Q: The target is the DNA repair protein RecO from Streptococcus, possibly just one domain of it: MLKSITSKGLVLYNRNFRENDKLVKIFTEQAGKRMFFVKHARNSKLNPVIQPLVMADFLMKINDDGLSYIDDYQEIRTFQHINHDLFTMAYATYVVALADASIQDNEIDSALFVFCKKH

The starting design is an 84-residue minibinder: MSRKARREFLELLGDFLEAADKGKPRKMRKAVIAMADNVIDNLPDFDPGLEDFLEFLMERGDDDEEDDEELERLLRKLRRRRRR

This is the structural model for those sequences.
């Protein structure tokens, strides 16, 4: 069953799926780490928000028994200096690998998202 | 990985993202070193190029003696874990 929720999420990675689609793994505050299916990703309004280490408020349909779906997003946040040179890109690439290994599927933890609520 | 270790990792990841947003590369590096330390201690099977990455961090250091000492400690810990 699909459950509609709104949650902050941090994109970990995406990968090609079939010819035109992508699978996107996102660590979500409300539902933990989930895999999302994005149809026709290159031409999708979602393209800006499925890039690694992008954060946003996602409107999503969570499927406990398979792939989930993203309906919309708002408040997209990119971390300004990650993609400015090869040095910071190397950091980002490895940080994604560490994060994917460290975060367990379906476990909920808000610690990462607390820093987003600064005055 | 324990819940405590995972929470610590997530806090360090937040520190990394904040430093990246504010353009503070020294803080970014310190956060990455701490995340690697956490993973070495808590995920013994994780090893996709971690030694090469720690050596990359040492080569690109900013002459911070404490960071260099910590990286050497991490490399020794990692090599002991991988020893045959």
């Amino acid at each position: 069953m699909l459950k509609s929720i709104t949650s902050k999420g941090l994109v970990l990675y995406n990968r090609n799926f079939r010819e035109n689609d992508k699978l996107v793994k996102i660590f979500t505050e409300q539902a933990g780490k989930r895999m999302f299916f994005v149809k026709h990703a290159r031409n999708s309004k979602l393209n800006p928000v499925i890039q690694p280490l992008v954060m946003a408020d996602f409107l999503m349909k969570i499927n406990d028994d398979g792939l989930s779906y993203i309906d919309d997003y708002q408040e997209i946040r990119t971390f300004q200096h990650i993609n400015h040179d090869l040095f910071t890109m190397a950091y980002a690439t490895y940080v994604v690998a560490l994060a994917d290994a460290s975060i367990q599927d379906n476990e909920i933890d808000s610690a990462l998202f607390v820093f987003c609520k600064k005055h | 990985m324990s819940r405590k270790a995972r929470r610590e990792f997530l806090e360090l990841l937040g520190d990394f993202l904040e430093a990246a947003d504010k353009g503070k590369p020294r803080k970014m590096r310190k956060a990455v070193i701490a995340m690697a330390d956490n993973v070495i201690d808590n995920l013994p099977d994780f090893d996709p190029g971690l030694e090469d990455f720690l050596e990359f961090l040492m080569e690109r250091g900013d002459d911070d003696e404490e960071d260099d000492e910590e990286l050497e400690r991490l490399l020794r810990k990692l090599r002991r874990r991988r020893r045959r």

Where do they meet?

A: Mainly along a helical, largely hydrophobic face of the target that includes F87, Y91, Y94, V95, L98 and L112, with charged R77, E107 and D109 around it. The binder covers it with its first three helices and adjoining loops. All structures and outcomes here are computed, and none is measured.

Q: What happens with binder substitutions F9→Y, R29→V and L57→Q?

A: The candidate ranks lower and has no reliable pose. Binder F9 normally rests against target L98, A99 and S102, and binder L57 against target Y91, which binder R29 only grazes. Adding polar groups to two hydrophobic contacts may be the cost, but the effects cannot be separated.

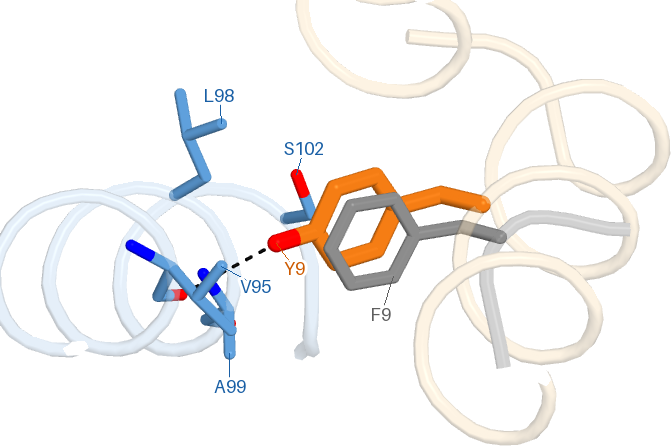
F9→Y beside target V95, L98, A99 and S102, with the old side chain gray, the new one orange and target residues blue. In every panel, a dashed line is a polar contact in that particular model; the text goes by what most predictions agree on, which may be fewer bonds.

Q: And L13→E with F56→V?

A: Computed binding goes down sharply, and the pose is uncertain. In the starting design, L13 in helix 1 meets target L112, while F56 in helix 3 covers target F87 and A90. Glutamate probably puts a charge in oily surroundings, and valine has much less reach than phenylalanine.

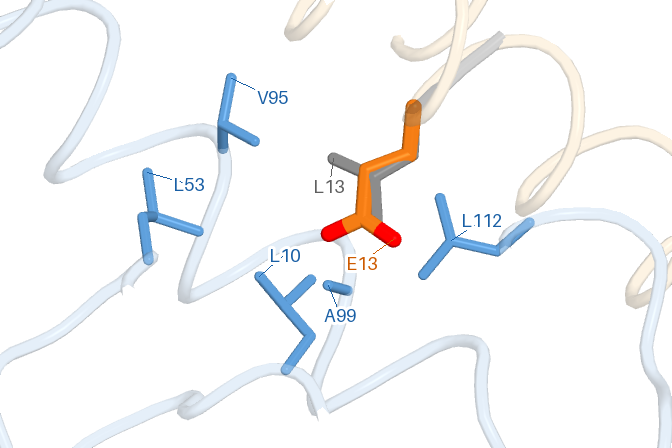
L13→E, laid onto the earlier pose, with target L10, L53, V95, A99 and L112.

Q: What about M28→H and R29→M in helix 2?

A: Predicted affinity is about the same, so the start remains the working design. Histidine gives up methionine's packing on target T88 but hydrogen-bonds to target Y91, and binder M29 settles against that ring too. Binder A20 loses a backbone hydrogen bond to target H81, so gains and losses may cancel.

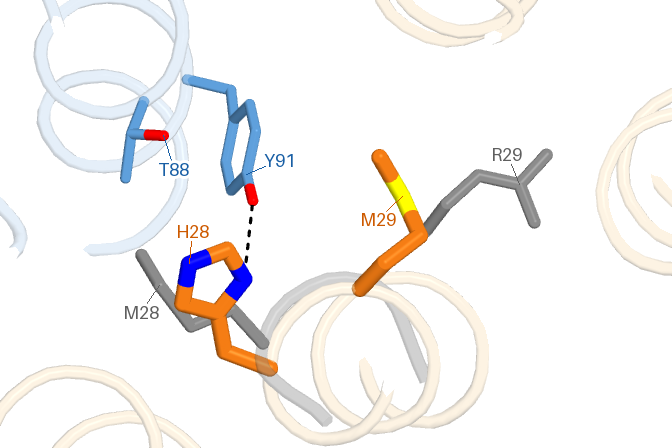
M28→H and R29→M with target T88 and Y91.

Q: How do D21→E and K77→R fare?

A: They are predicted to be tolerated, with no clear gain, and are not kept. Either acid at binder position 21 forms a salt bridge with target R77 and lies against target F79. Binder position 77, in helix 4, has no lasting target contact with either side chain.

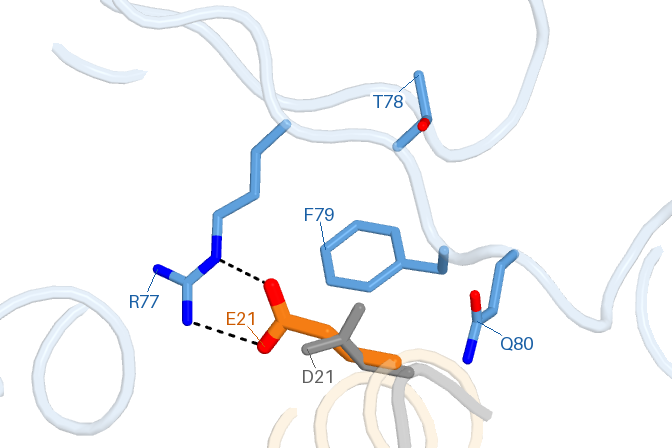
D21→E with target R77, T78, F79 and Q80.

Q: And F9→M with E18→G?

A: Computed binding hardly moves, and the working design stays. Methionine keeps the contacts with target L98 and S102, though not A99, so an aromatic ring seems dispensable here. Glycine removes a salt bridge to target K118, perhaps offset by new packing elsewhere, such as binder L17 against target L53.

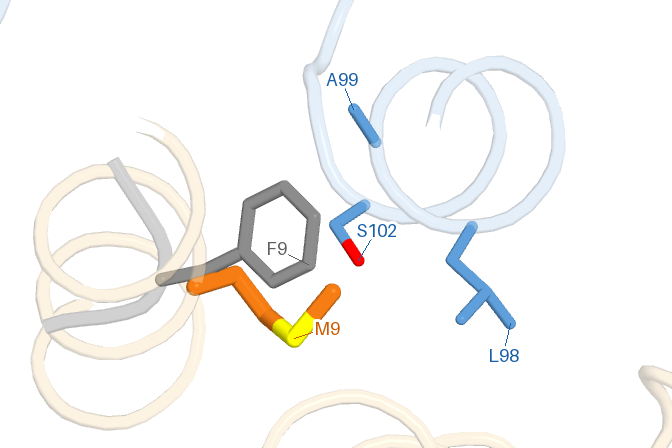
F9→M with target L98, A99 and S102.

Q: What do L17→K and F46→M do?

A: The pair is computed to be unfavorable, with no dependable pose. Binder L17 ordinarily nestles among target L10, F79 and F115, a likely poor home for a charge. Binder F46 reaches from a loop across target Y94, A97, L98 and A101, which methionine may cover less well.

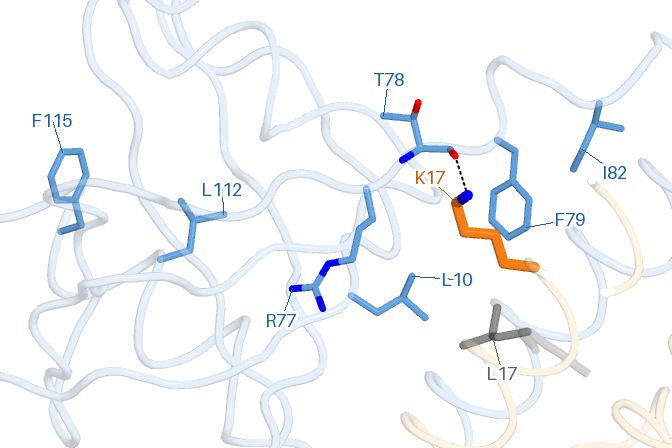
L17→K with target L10, R77, T78, F79, I82, L112 and F115.

Q: What about R6→S, L13→I and F16→E, all in helix 1?

A: Predicted affinity is lower, and the binder's placement is unresolved. Serine cannot make arginine's salt bridge to target E107, isoleucine reshapes the side chain facing target L112, and glutamate replaces a ring lying on target Y91 and V95. Any of these could contribute.

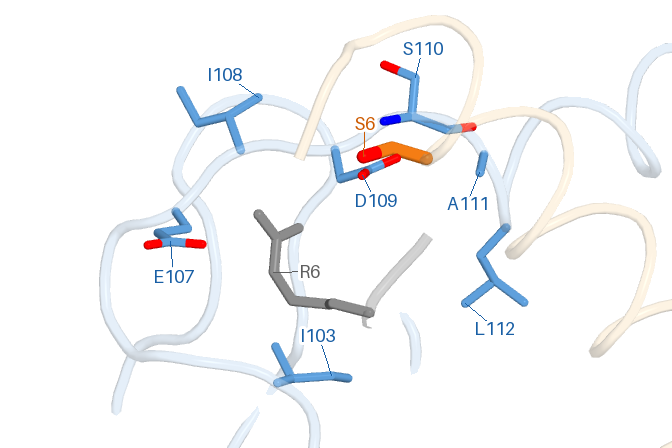
R6→S, laid onto the earlier pose, with target I103, E107, I108, D109, S110, A111 and L112.

Q: And L10→M, F16→I and R29→K?

A: This candidate ranks lower, without a trustworthy pose. Binder L10 normally fits against target F27, I103 and D109, binder F16 against target Y91 and V95, and binder R29 just brushes Y91. Each substitution keeps its chemical class, which suggests that shape matters as well.

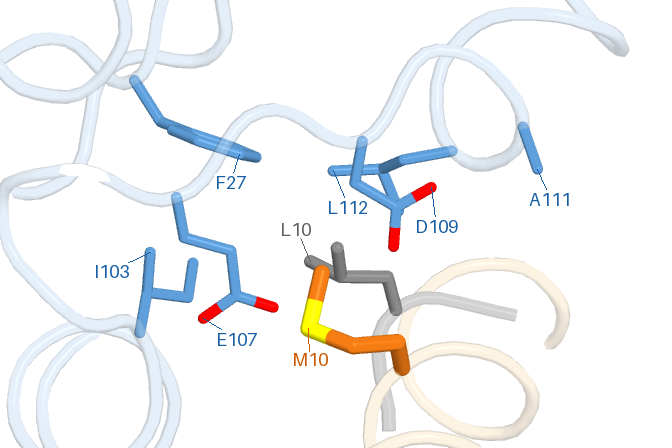
L10→M with target F27, I103, E107, D109, A111 and L112.

Q: What if R29→K comes with L57→M?

A: Computed binding goes up, and this becomes the working design. Lysine lies against target Y91 where arginine only skimmed it, and methionine keeps leucine's contact with that ring from helix 3. Both flexible chains may mold well to the tyrosine. Binder F16 also gains target A92, while binder A20 leaves target I82. Since K29 is in the previous candidate too, the trouble there more likely lies at binder position 10 or 16.

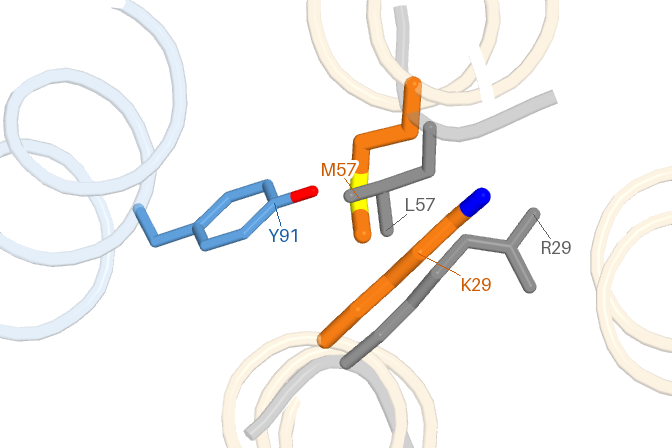
L57→M and R29→K around target Y91.

Q: How about A20→G, A36→G and F53→W?

A: Together they are predicted to be damaging. Binder G20 keeps its backbone bonding to target H81, and position 36 still just grazes target L98. Tryptophan stays on target Y91 and Y94 and hydrogen-bonds to the backbone of target A90, but binder F46, P48 and L50 all lose contacts with Y94. The larger ring may displace those neighbors, and the glycines may loosen their helices.

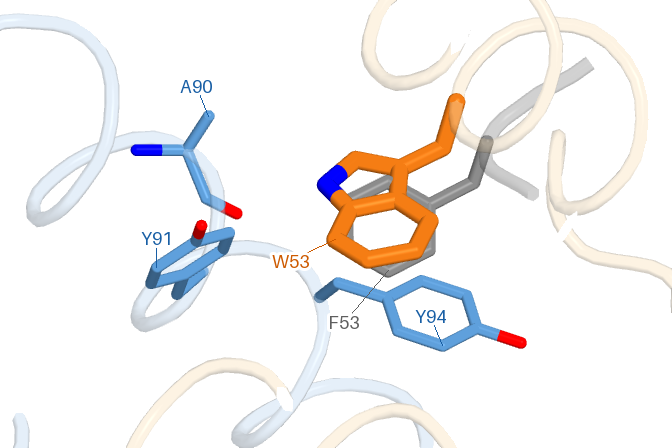
F53→W with target A90, Y91 and Y94.

Q: And E11→D, F16→L and R60→F?

A: Predicted affinity is far lower. Binder L16 retains target V95 but loses Y91 and A92, and binder L10 comes away from target F27. Aspartate drops a faint contact with target A111, while binder F60 rests on target F87 as arginine does. The missing ring at position 16 is a plausible cause, though it is not isolated.

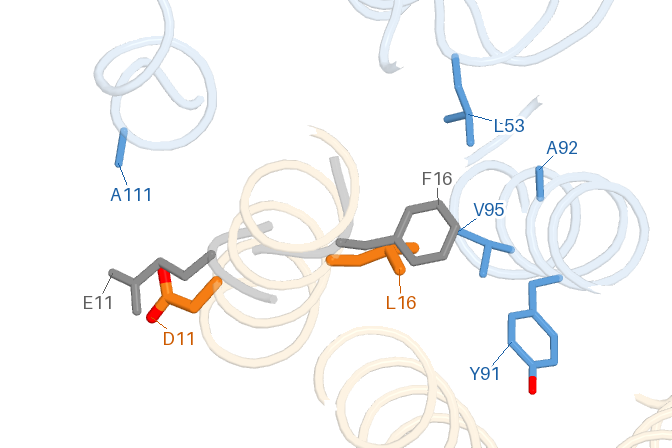
F16→L and E11→D with target L53, Y91, A92, V95 and A111.

Q: What comes of P48→K and E72→R?

A: The candidate ranks higher, and both substitutions join the working design. The contacts do not explain it: binder loop position 48 makes the same backbone hydrogen bond to target Y94, and position 72 in helix 4 has no persistent contact before or after.

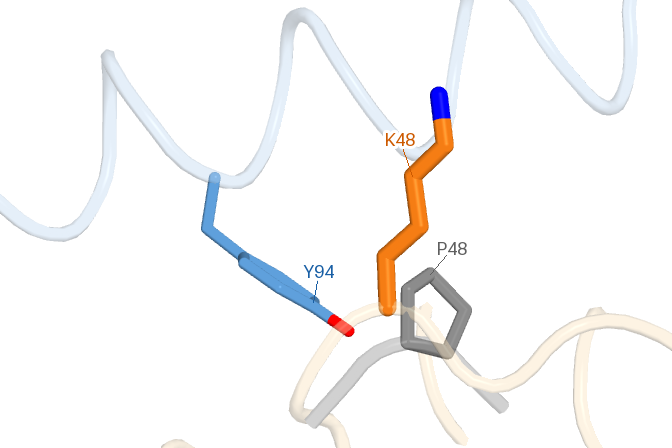
P48→K beside target Y94.

Q: And G14→A, V32→T and E55→K?

A: These are predicted to be advantageous, and all are carried forward. Binder A14 sits against target L112, which glycine scarcely reaches; its methyl group may fill a gap and steady helix 1. Binder position 32 shifts from target Y91 to V95, and position 55 makes no stable contact. The gain comes despite a lost salt bridge between binder R3 and target E107.

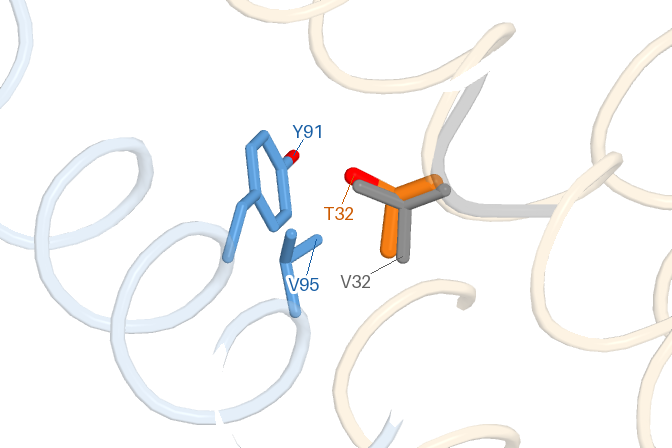
V32→T with target Y91 and V95.

Q: What about A36→I, E59→M and E65→P?

A: The set is computed to be favorable and enters the working design. Binder A36 only brushes target L98, whereas isoleucine reaches target Y94, plausibly burying more of that ring. Binder M59 lightly touches target F87, and position 65 stays out of steady contact. Binder E18 loses its packing on target F115, and binder L50 its backbone bond to Y94. No single substitution can take the credit.

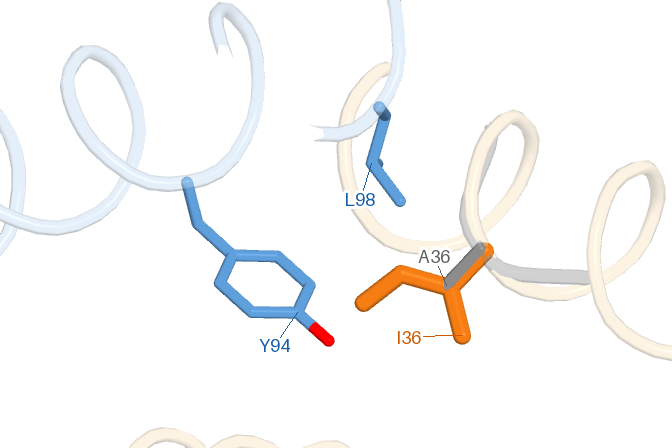
A36→I with target Y94 and L98.

Q: How do L13→E, F16→L and F53→W fare?

A: Computed binding goes down steeply, and no convincing pose emerges. The candidate puts a charge where leucine meets target L112, removes the ring on target Y91, A92 and V95, and enlarges the one on target A90, Y91 and Y94. Each substitution also appears in an earlier lower-ranked candidate, but never alone.

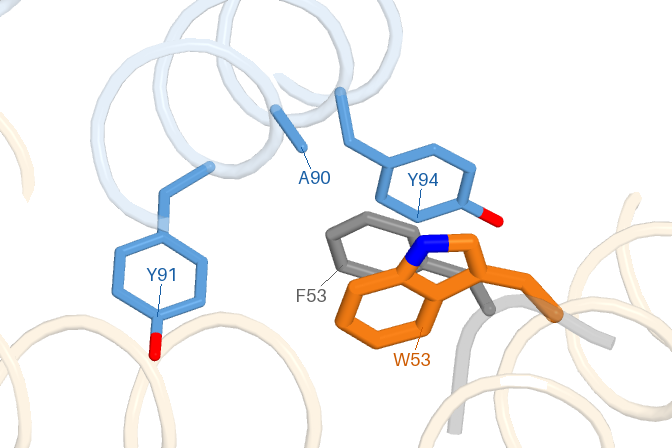
F53→W, laid onto the earlier pose, with target A90, Y91 and Y94.

Q: And P25→G, L50→A and F53→H?

A: Predicted affinity is lower. Binder A50 has a backbone hydrogen bond to target Y94 but lacks leucine's packing there, and binder H53 keeps target A90 and Y94 while losing Y91. Position 25 in helix 2 makes only glancing contacts either way. Thinner hydrophobic cover over the two tyrosines may explain the decline.

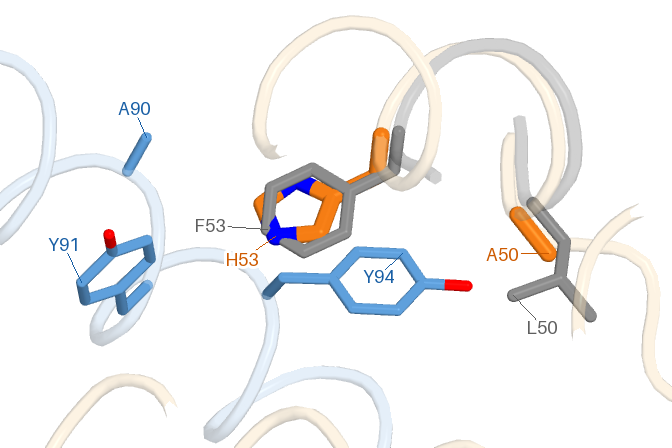
F53→H and L50→A with target A90, Y91 and Y94.

Q: Which design is best overall?

A: The working design carrying G14→A, R29→K, V32→T, A36→I, P48→K, E55→K, L57→M, E59→M, E65→P and E72→R. It ranks far higher than the start, and its predicted interface is confident: MSRKARREFLELLADFLEAADKGKPRKMKKATIAMIDNVIDNLPDFDKGLEDFLKFMMMRGDDDPEDDEELRRLLRKLRRRRRR

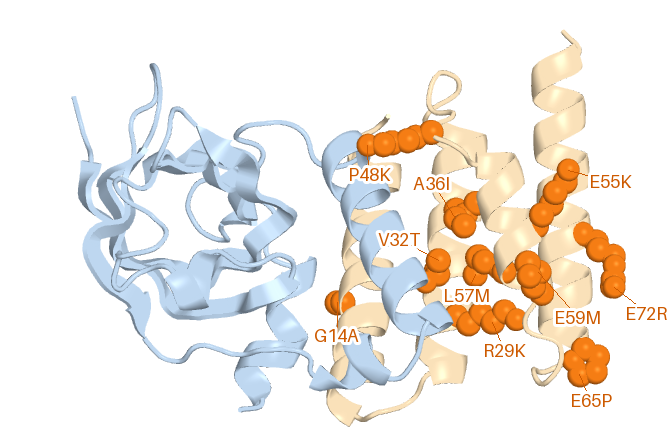
The final complex, with the target pale blue, the binder pale orange and side chains that differ from the start as orange spheres.

Q: What does this target want from a binder?

A: The predictions favor close hydrophobic cover of target Y91, Y94, V95 and L98. On the binder, that means phenylalanine at 16, 46 and 53, isoleucine at 36, leucine at 50, and flexible K29 and M57 against target Y91, while position 9 accepts phenylalanine or methionine. Binder L10, L13, A14 and L17 cover the patch around target F27, F79, L112 and F115, and binder F56 covers target F87.

Charges suit the rim, where binder R6 and R7 pair with target E107 and D109, binder R60 with target D85, and either acid at binder position 21 with target R77.

The predictions disfavor charges at binder positions 13, 16 and 17, replacing the rings at 16 and 53, and trimming L50 or F56. Because every candidate combines substitutions, these preferences for individual positions remain inferences.